# Reading an antibody interface on a GIY-YIG nuclease family protein

A lone tryptophan, set among leucines in a loop, distinguishes this site on a GIY-YIG nuclease family protein from Flavobacterium. The binder is an antibody Fv with a heavy chain (HC) and a light chain (LC), each numbered sequentially. All structures and binding outcomes here come from computation, not experiment.

Target sequence: MQFCYLYIFTNVARTYLYIGATDDLTQKLEEHKLIACSSFSKEIHATHLIYFETFSKLSLAESRVAEIKKWKESQKWRLIMRANPCLSELLWLDSETTAA

Starting design: VH: EVQLVESGGGLVQPGGSLRLSCAASGFTSSNDIIHWVRQAPGKGLEWVASIFLRDGGTYYADSVKGRFTISADTSKNTAYLQMNSLRAEDTAVYYCARLTIGLVDLSRKDYWGQGTLVTVSS VL: DIQMTQSPSSLSASVGDRVTITCRASQSIYNNLAWYQQKPGKAPKLLIYSASRLQSGVPSRFSGSRSGTDFTLTISSLQPEDFATYYCQQPLSSSSTFGQGTKVEIK

Computed backbone of the complex, before any changes:
Amino acid sequence: MQFCYLYIFTNVARTYLYIGATDDLTQKLEEHKLIACSSFSKEIHATHLIYFETFSKLSLAESRVAEIKKWKESQKWRLIMRANPCLSELLWLDSETTAA
Amino acid sequence: EVQLVESGGGLVQPGGSLRLSCAASGFTSSNDIIHWVRQAPGKGLEWVASIFLRDGGTYYADSVKGRFTISADTSKNTAYLQMNSLRAEDTAVYYCARLTIGLVDLSRKDYWGQGTLVTVSS
Amino acid sequence: DIQMTQSPSSLSASVGDRVTITCRASQSIYNNLAWYQQKPGKAPKLLIYSASRLQSGVPSRFSGSRSGTDFTLTISSLQPEDFATYYCQQPLSSSSTFGQGTKVEIK
Repeated sequence: MQFCYLYIFTNVARTYLYIGATDDLTQKLEEHKLIACSSFSKEIHATHLIYFETFSKLSLAESRVAEIKKWKESQKWRLIMRANPCLSELLWLDSETTAA
Repeated sequence: EVQLVESGGGLVQPGGSLRLSCAASGFTSSNDIIHWVRQAPGKGLEWVASIFLRDGGTYYADSVKGRFTISADTSKNTAYLQMNSLRAEDTAVYYCARLTIGLVDLSRKDYWGQGTLVTVSS
Repeated sequence: DIQMTQSPSSLSASVGDRVTITCRASQSIYNNLAWYQQKPGKAPKLLIYSASRLQSGVPSRFSGSRSGTDFTLTISSLQPEDFATYYCQQPLSSSSTFGQGTKVEIK
């Protein structure tokens, strides 16, 4: 599987950023939602995709993650808001993906 | 709205070369992926090659590896397919397609050119 | 490699018929499947993405569904403009793969 992503997930309140890389964005979002269902506090769980970048290799996505993690929080939010000013959730899982 | 125009098709002898171009007009994104897809006369669609605009990464179908090269010039909004060592089975209409993945909704936007014919015949 | 097996290769139907076309992936692709319509001399047109989501401007008589690795395109009431060839495609792998196509012809 060769489509690779840098992704940024946020919590419901849009106060926390989880930044990662994956070659399966749908599966990664499902993992985060599953953890949130089993946890005491949903407000700190990053369950909403608000930003992504596409890469041909996982190592390139990982390098971009490392770069962005060094930024000030205001720079991270500025990056996201240039592409997604309403901080809208970008990926919705349907009921059939959760049954697998 | 994005419009794609392919050019560079024509008649070529086996072993020859052609370069196809795919010029885009309208808004484009660095998250875009450009595909070349071909269709032999009376046959189905066959993916040929892809390029990721963000990092320049490329992928090829096994049938064309080592013979075809996909590239892009982002300053000209144009992608290319360099086709070398052409064979009769490469005869097809060649489409370029641009895939855009929306950052603010779940929709996928697919843009296709009208195709350019490549005929490989002696 | 992920292979897409599409069936039937052709079918004949009348206006108003319900038409069902199937596509099977050789391994799990989750919802990463698109359906395309192609008329002679034209580029393919996207109908369905993410297995079941209708593209903007596509009539509601088209629908898509998934069960495991099996995917289905349904036309609930076939119209004269629906006579075409239909392809499934998995668009997010390194080897983007089309099904063989299904030609829908007038009976």

Each mutant is built on and compared with the reference, the best design so far.

## HC D55S

Is the binder improved by HC D55S?

Prediction: It appears not; binding worsens greatly. HC D55 lies against target F55, S56 and L60, hydrogen-bonding to the backbone and side chain of S56. Serine may be too short to substitute, but the mutant cannot be placed reliably.

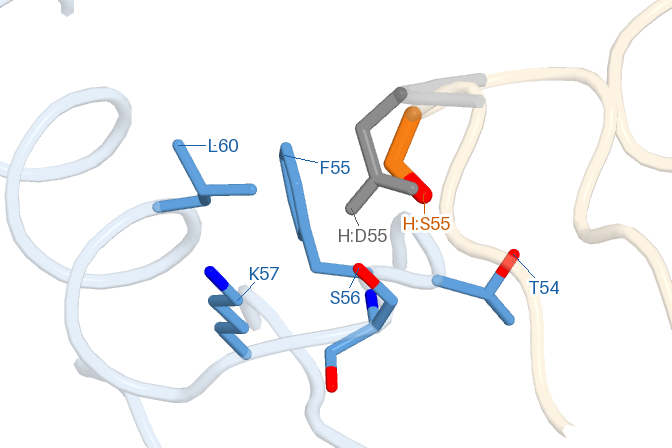
HC D55S, overlaid on the reference pose near target F55, S56 and L60, with the old side chain gray, the new orange and the target blue. Throughout, dashed lines are the polar contacts of just the one model drawn; a bond that most other predictions lack is treated as absent in the text.

## HC N31S

True or false: HC N31S makes the antibody a weaker binder.

Prediction: True, it becomes weaker. HC N31 hydrogen-bonds to target strand residue T54 through backbone and side chain, whereas serine holds no lasting contact. The antibody shifts, and HC L106 leaves target W92. The longer amide probably helps anchor the strand.

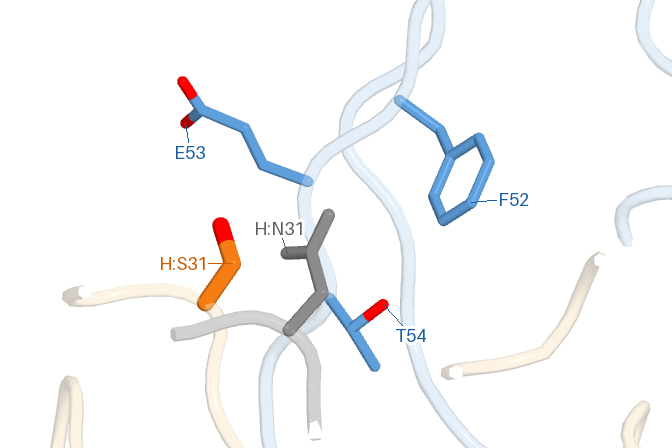
HC N31S beside target F52, E53 and T54.

## HC I33A

Is the effect of HC I33A on affinity enhancing, neutral or detrimental?

Prediction: Enhancing. Alanine still touches target F3, and its smaller size may let the antibody settle differently. In the shifted pose, HC N31 reaches target F52 and HC Y59 reaches target K57, while HC F52 leaves target F55. This mutant becomes the reference.

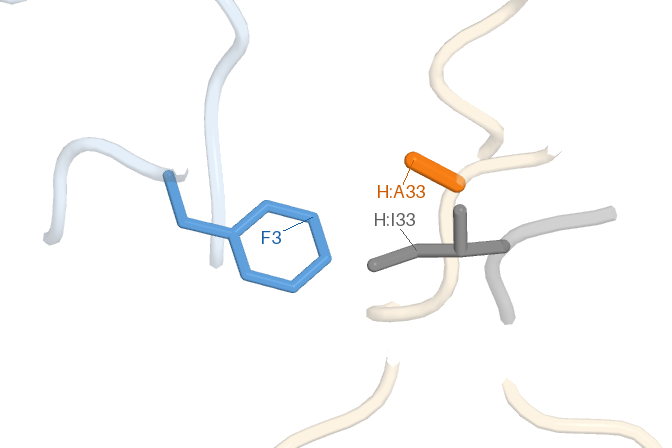
HC I33A beside target F3.

## HC L99V

True or false: the HC L99V mutant binds less tightly than the reference.

Prediction: False; it binds more tightly. Valine keeps leucine's contact with target F3, perhaps accommodating the ring more comfortably. Elsewhere, hydrogen bonds to target M1 and the contact of HC N31 with target F52 disappear, so contacts alone do not explain the gain. The mutation is kept.

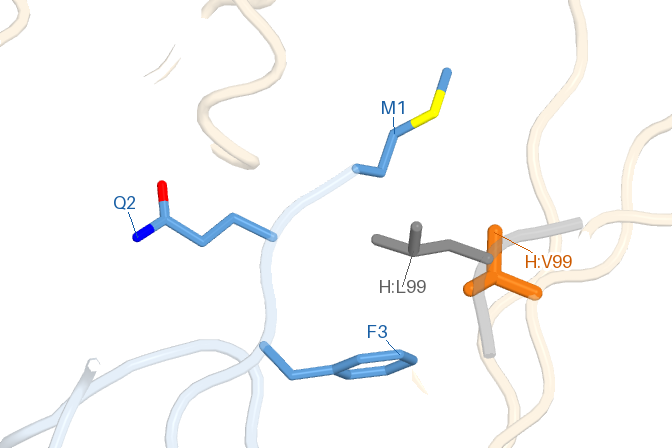
HC L99V near target M1, Q2 and F3.

## HC D55Q

Does HC D55Q improve the binder?

Prediction: It appears not; binding worsens. Glutamine still hydrogen-bonds to the side chain of target S56, but loses the bond to its backbone and the packing against target F55, S56 and L60. The antibody also moves. Together with the serine result, this suggests that aspartate's particular shape and charge suit this loop.

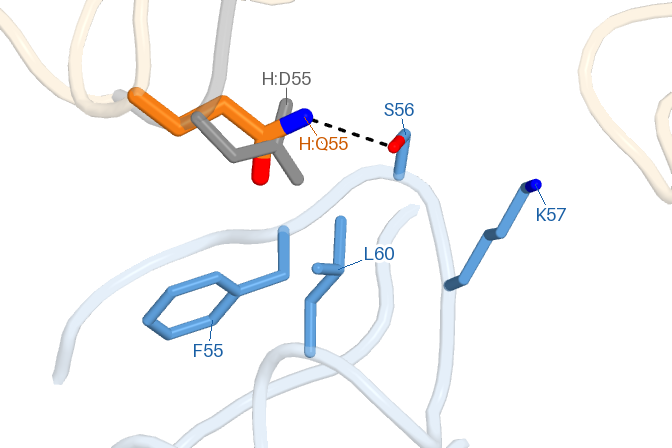
HC D55Q near target F55, S56 and L60.

## HC V99R, HC L106P and HC R108P

True or false: HC V99R, L106P and R108P together weaken binding.

Prediction: True, binding weakens. HC R99 keeps target F3 and adds a hydrogen bond to the target M1 backbone, while HC P108 gives up a glancing contact with M1. HC P106 retains target F52, L90 and L91 but loses L49 and W92. Reduced hydrophobic coverage is a plausible cause, though no mutation is isolated.

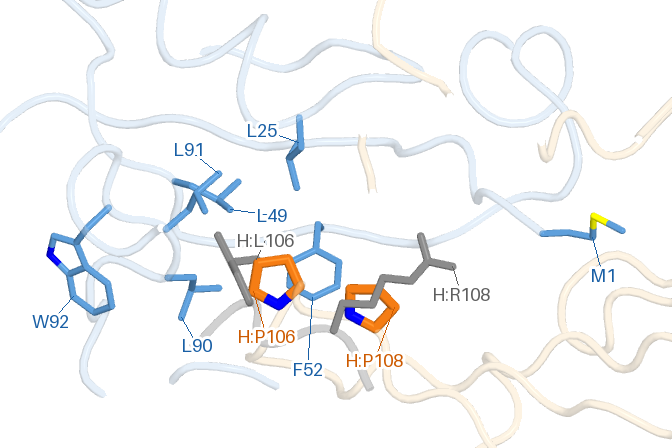
HC L106P and R108P with target M1, L49, F52 and W92.

## LC S93R

Classify the effect of LC S93R on affinity: enhancing, neutral or detrimental?

Prediction: Neutral. Arginine preserves the hydrogen bond to the target S56 backbone and adds contact with target C4, while HC Y59 loses target K57. Gains and losses may cancel, and the reference stays.

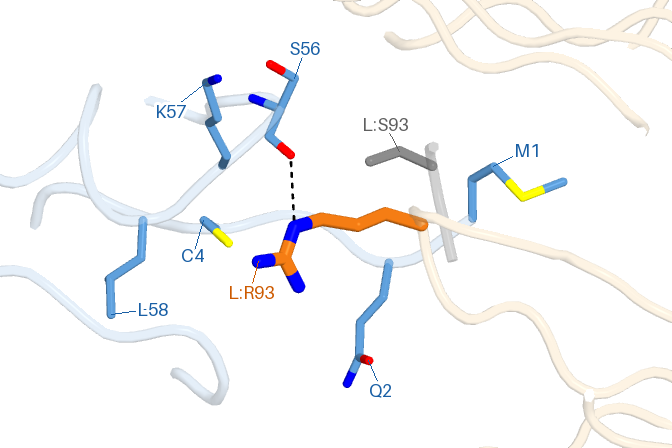
LC S93R near target Q2, C4 and S56.

## HC N31D, HC V99L and LC L92Y

True or false: the mutant with HC N31D, HC V99L and LC L92Y binds less tightly than the reference.

Prediction: True, it binds less tightly. HC D31 keeps its contacts with target E53 and T54, HC L99 still meets target F3, and LC Y92 grazes target M1 instead of Q2. HC D105 loses target L93. Undoing the favorable valine may contribute, but the other mutations could too.

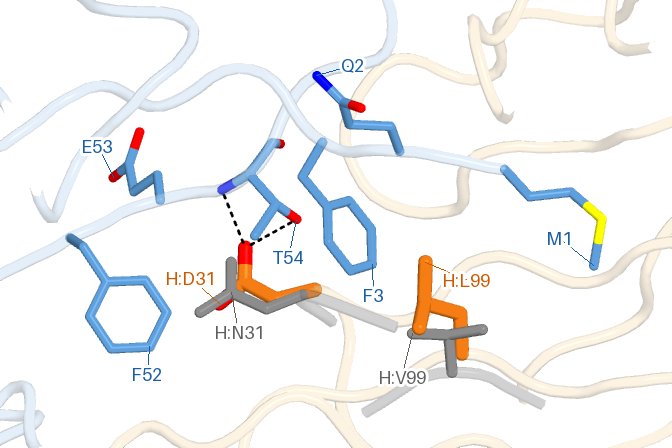
HC N31D and V99L with target F3, E53 and T54.

## HC I101W, HC D105S and LC S93R

Is the binder improved by HC I101W, HC D105S and LC S93R?

Prediction: It appears so; binding strengthens. Where HC I101 touches target F3 and F52, tryptophan also reaches Y5, T54 and W92. Its broad ring plausibly suits this aromatic patch. HC S105 keeps contact with target L93, and LC R93 adds packing against target Q2 and S56. HC L106 also gains a backbone hydrogen bond with target L91. Credit belongs to the combination, which becomes the reference.

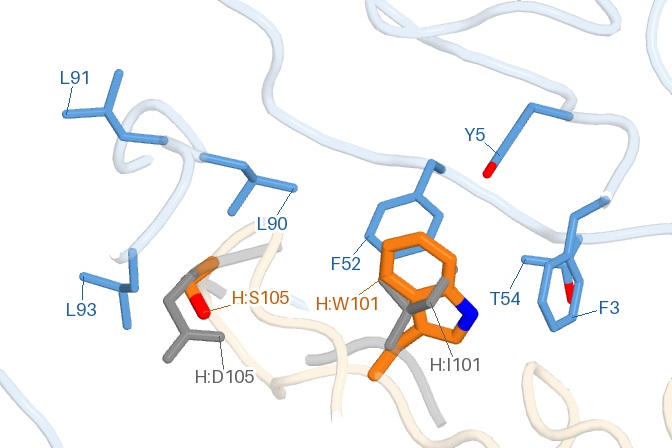
HC I101W and D105S with target F3, Y5, F52, T54 and L93.

## HC G57P

True or false: HC G57P makes the antibody a weaker binder.

Prediction: True, it becomes much weaker. Proline presses against target S56, which glycine only brushes. However, HC D55 loses its packing there, and HC Y59 trades a hydrogen bond to that serine's backbone for one to its side chain. The rigid ring may distort this part of CDR-H2.

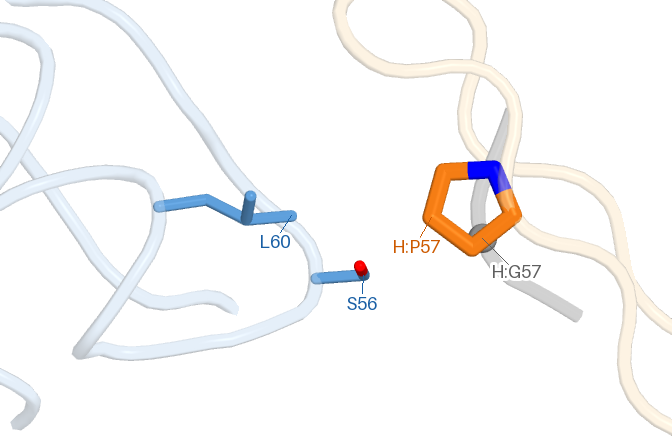
HC G57P near target S56 and L60.

## HC N31S with HC W101 present

Is HC N31S enhancing, neutral or detrimental to affinity in the current reference?

Prediction: Strongly detrimental. Serine keeps the backbone hydrogen bond to target T54 but loses asparagine's side-chain bonds and its packing against target E53 and T54. HC W101 also loses target T54. A backbone link alone seems insufficient here.

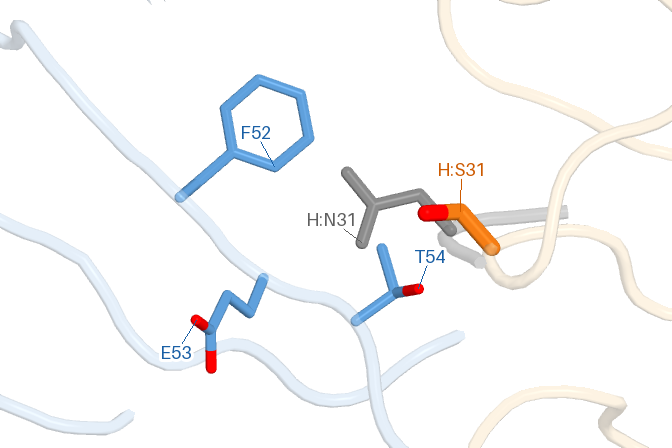
HC N31S alongside target F52, E53 and T54.

## HC R108E

True or false: the HC R108E mutant binds less tightly than the reference.

Prediction: False; binding is roughly equal. In this reference, arginine hydrogen-bonds to the backbone of target M1, which glutamate merely skims. Tolerance of a charge reversal suggests that this bond contributes little. Arginine stays.

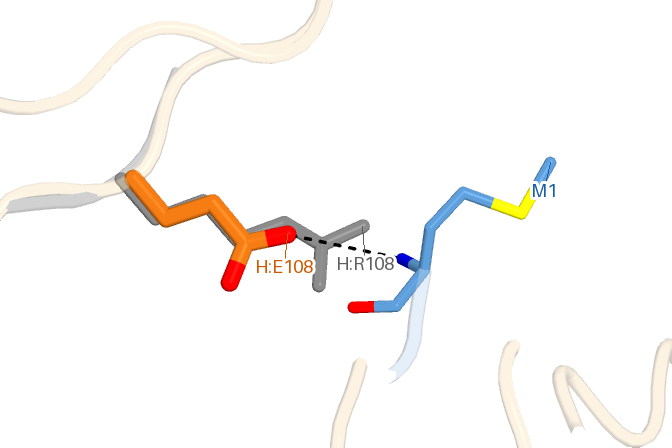
HC R108E beside target M1.

## HC S30D, HC V99L and LC S95T

Do HC S30D, HC V99L and LC S95T improve the binder?

Prediction: It appears not; binding worsens. Before and after, HC position 30 grazes target T54, HC position 99 meets target F3, and LC position 95 has no stable partner. The contacts leave the decline unexplained, although leucine beside target F3 is again a suspect.

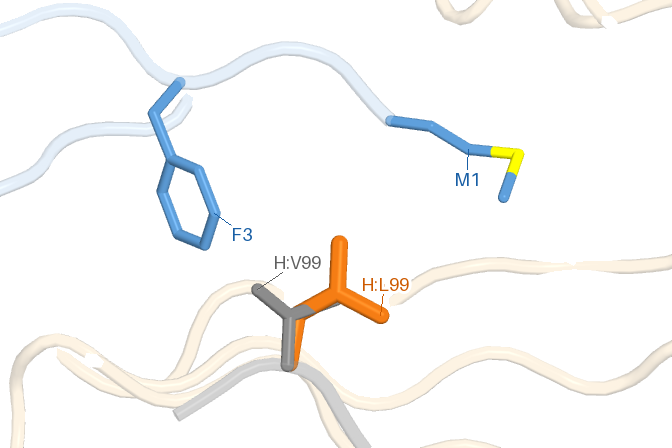
HC V99L near target M1 and F3.

## HC N31Y, HC S107G and LC R53K

True or false: HC N31Y, HC S107G and LC R53K together weaken binding.

Prediction: True, and by a wide margin. In the reference, HC N31 hydrogen-bonds to target T54, HC S107 brushes target L91 and L93, and LC R53 rests on target W92. The mutant's placement is too uncertain to assign contacts. Replacing the amide with bulky tyrosine could be responsible, but the effects cannot be separated.

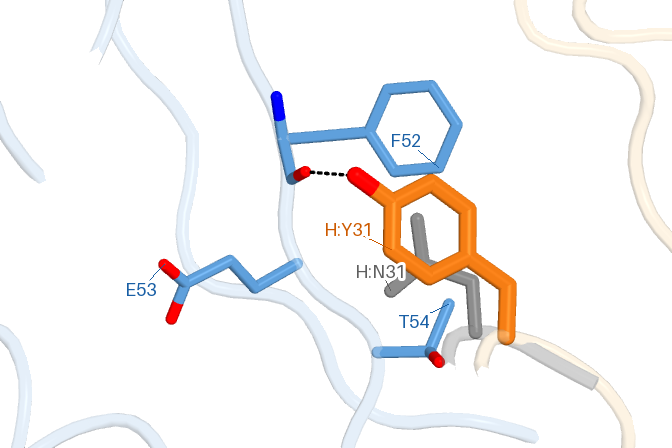
HC N31Y with target F52, E53 and T54.

## LC S95T

Classify the effect of LC S95T on affinity: enhancing, neutral or detrimental?

Prediction: Neutral. Neither residue engages the target consistently, and serine stays. This suggests that the earlier decline involving LC S95T comes from HC S30D, HC V99L or both.

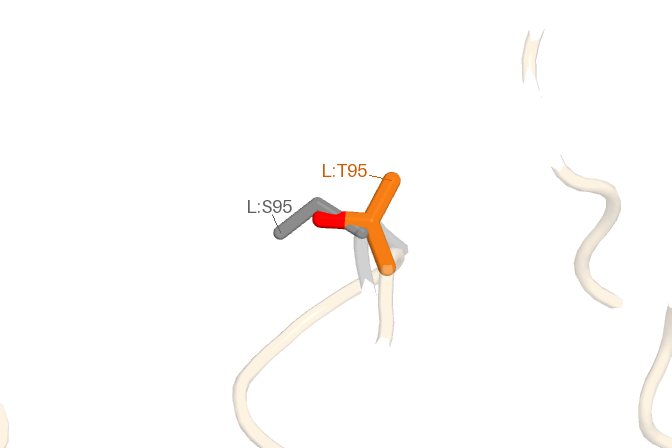
LC S95T, with no target residue close enough to show.

## HC S107T

True or false: the HC S107T mutant binds less tightly than the reference.

Prediction: False; binding is about equal. Threonine, with its extra methyl group, makes fuller contact with target L93, while HC F52 replaces LC R93 against target Q2. The added packing seems to offer little, and the mutation is not kept.

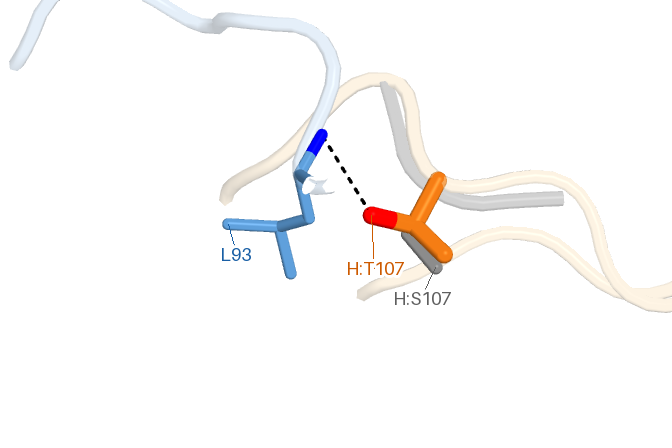
HC S107T beside target L93.

## LC Y49L, LC L54K and LC S56Y

Is the binder improved by LC Y49L, L54K and S56Y?

Prediction: It appears not; binding barely changes. LC L49 loses a faint contact with target W92, LC K54 skims target E96 as well as S95, and LC Y56 gains packing against target D94. These contacts may be too peripheral to matter, and the reference stays.

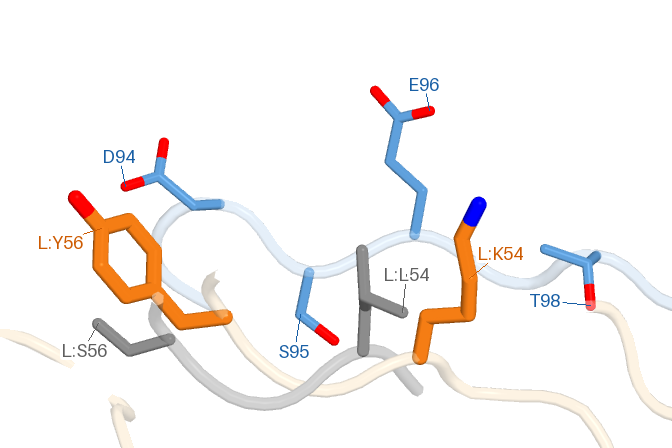
LC S56Y and L54K near target D94, S95 and E96.

## The resulting design

The best design carries HC I33A, L99V, I101W and D105S with LC S93R. It is predicted to bind far better than the starting design, and its interface is modelled with confidence.

Final design: VH: EVQLVESGGGLVQPGGSLRLSCAASGFTSSNDAIHWVRQAPGKGLEWVASIFLRDGGTYYADSVKGRFTISADTSKNTAYLQMNSLRAEDTAVYYCARVTWGLVSLSRKDYWGQGTLVTVSS VL: DIQMTQSPSSLSASVGDRVTITCRASQSIYNNLAWYQQKPGKAPKLLIYSASRLQSGVPSRFSGSRSGTDFTLTISSLQPEDFATYYCQQPLRSSSTFGQGTKVEIK

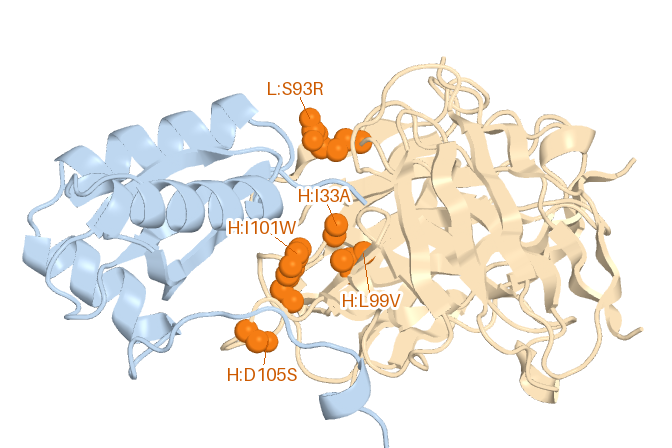
The final complex, with the target pale blue, the binder pale orange and side chains that differ from the start as orange spheres.

## What this target wants from a binder

The predictions favor precise polar anchors: asparagine at HC 31 for target T54, and aspartate at HC 55 for target S56. Nearby, HC R54 forms a salt bridge with target E53, though no mutant tests it.

Against target F3, they favor compact nonpolar side chains, with alanine at HC 33 and valine at HC 99. The wider hydrophobic surface around target F52 and W92 appears to suit tryptophan at HC 101 and leucine at HC 106, although that evidence comes from combined mutations.

They argue against replacing either polar anchor, restoring bulk at HC 99, or putting proline at HC 57 and possibly HC 106. The single mutations at HC 107, HC 108 and LC 95 leave predicted binding about the same, so gaining or losing a contact does not by itself decide whether a design improves.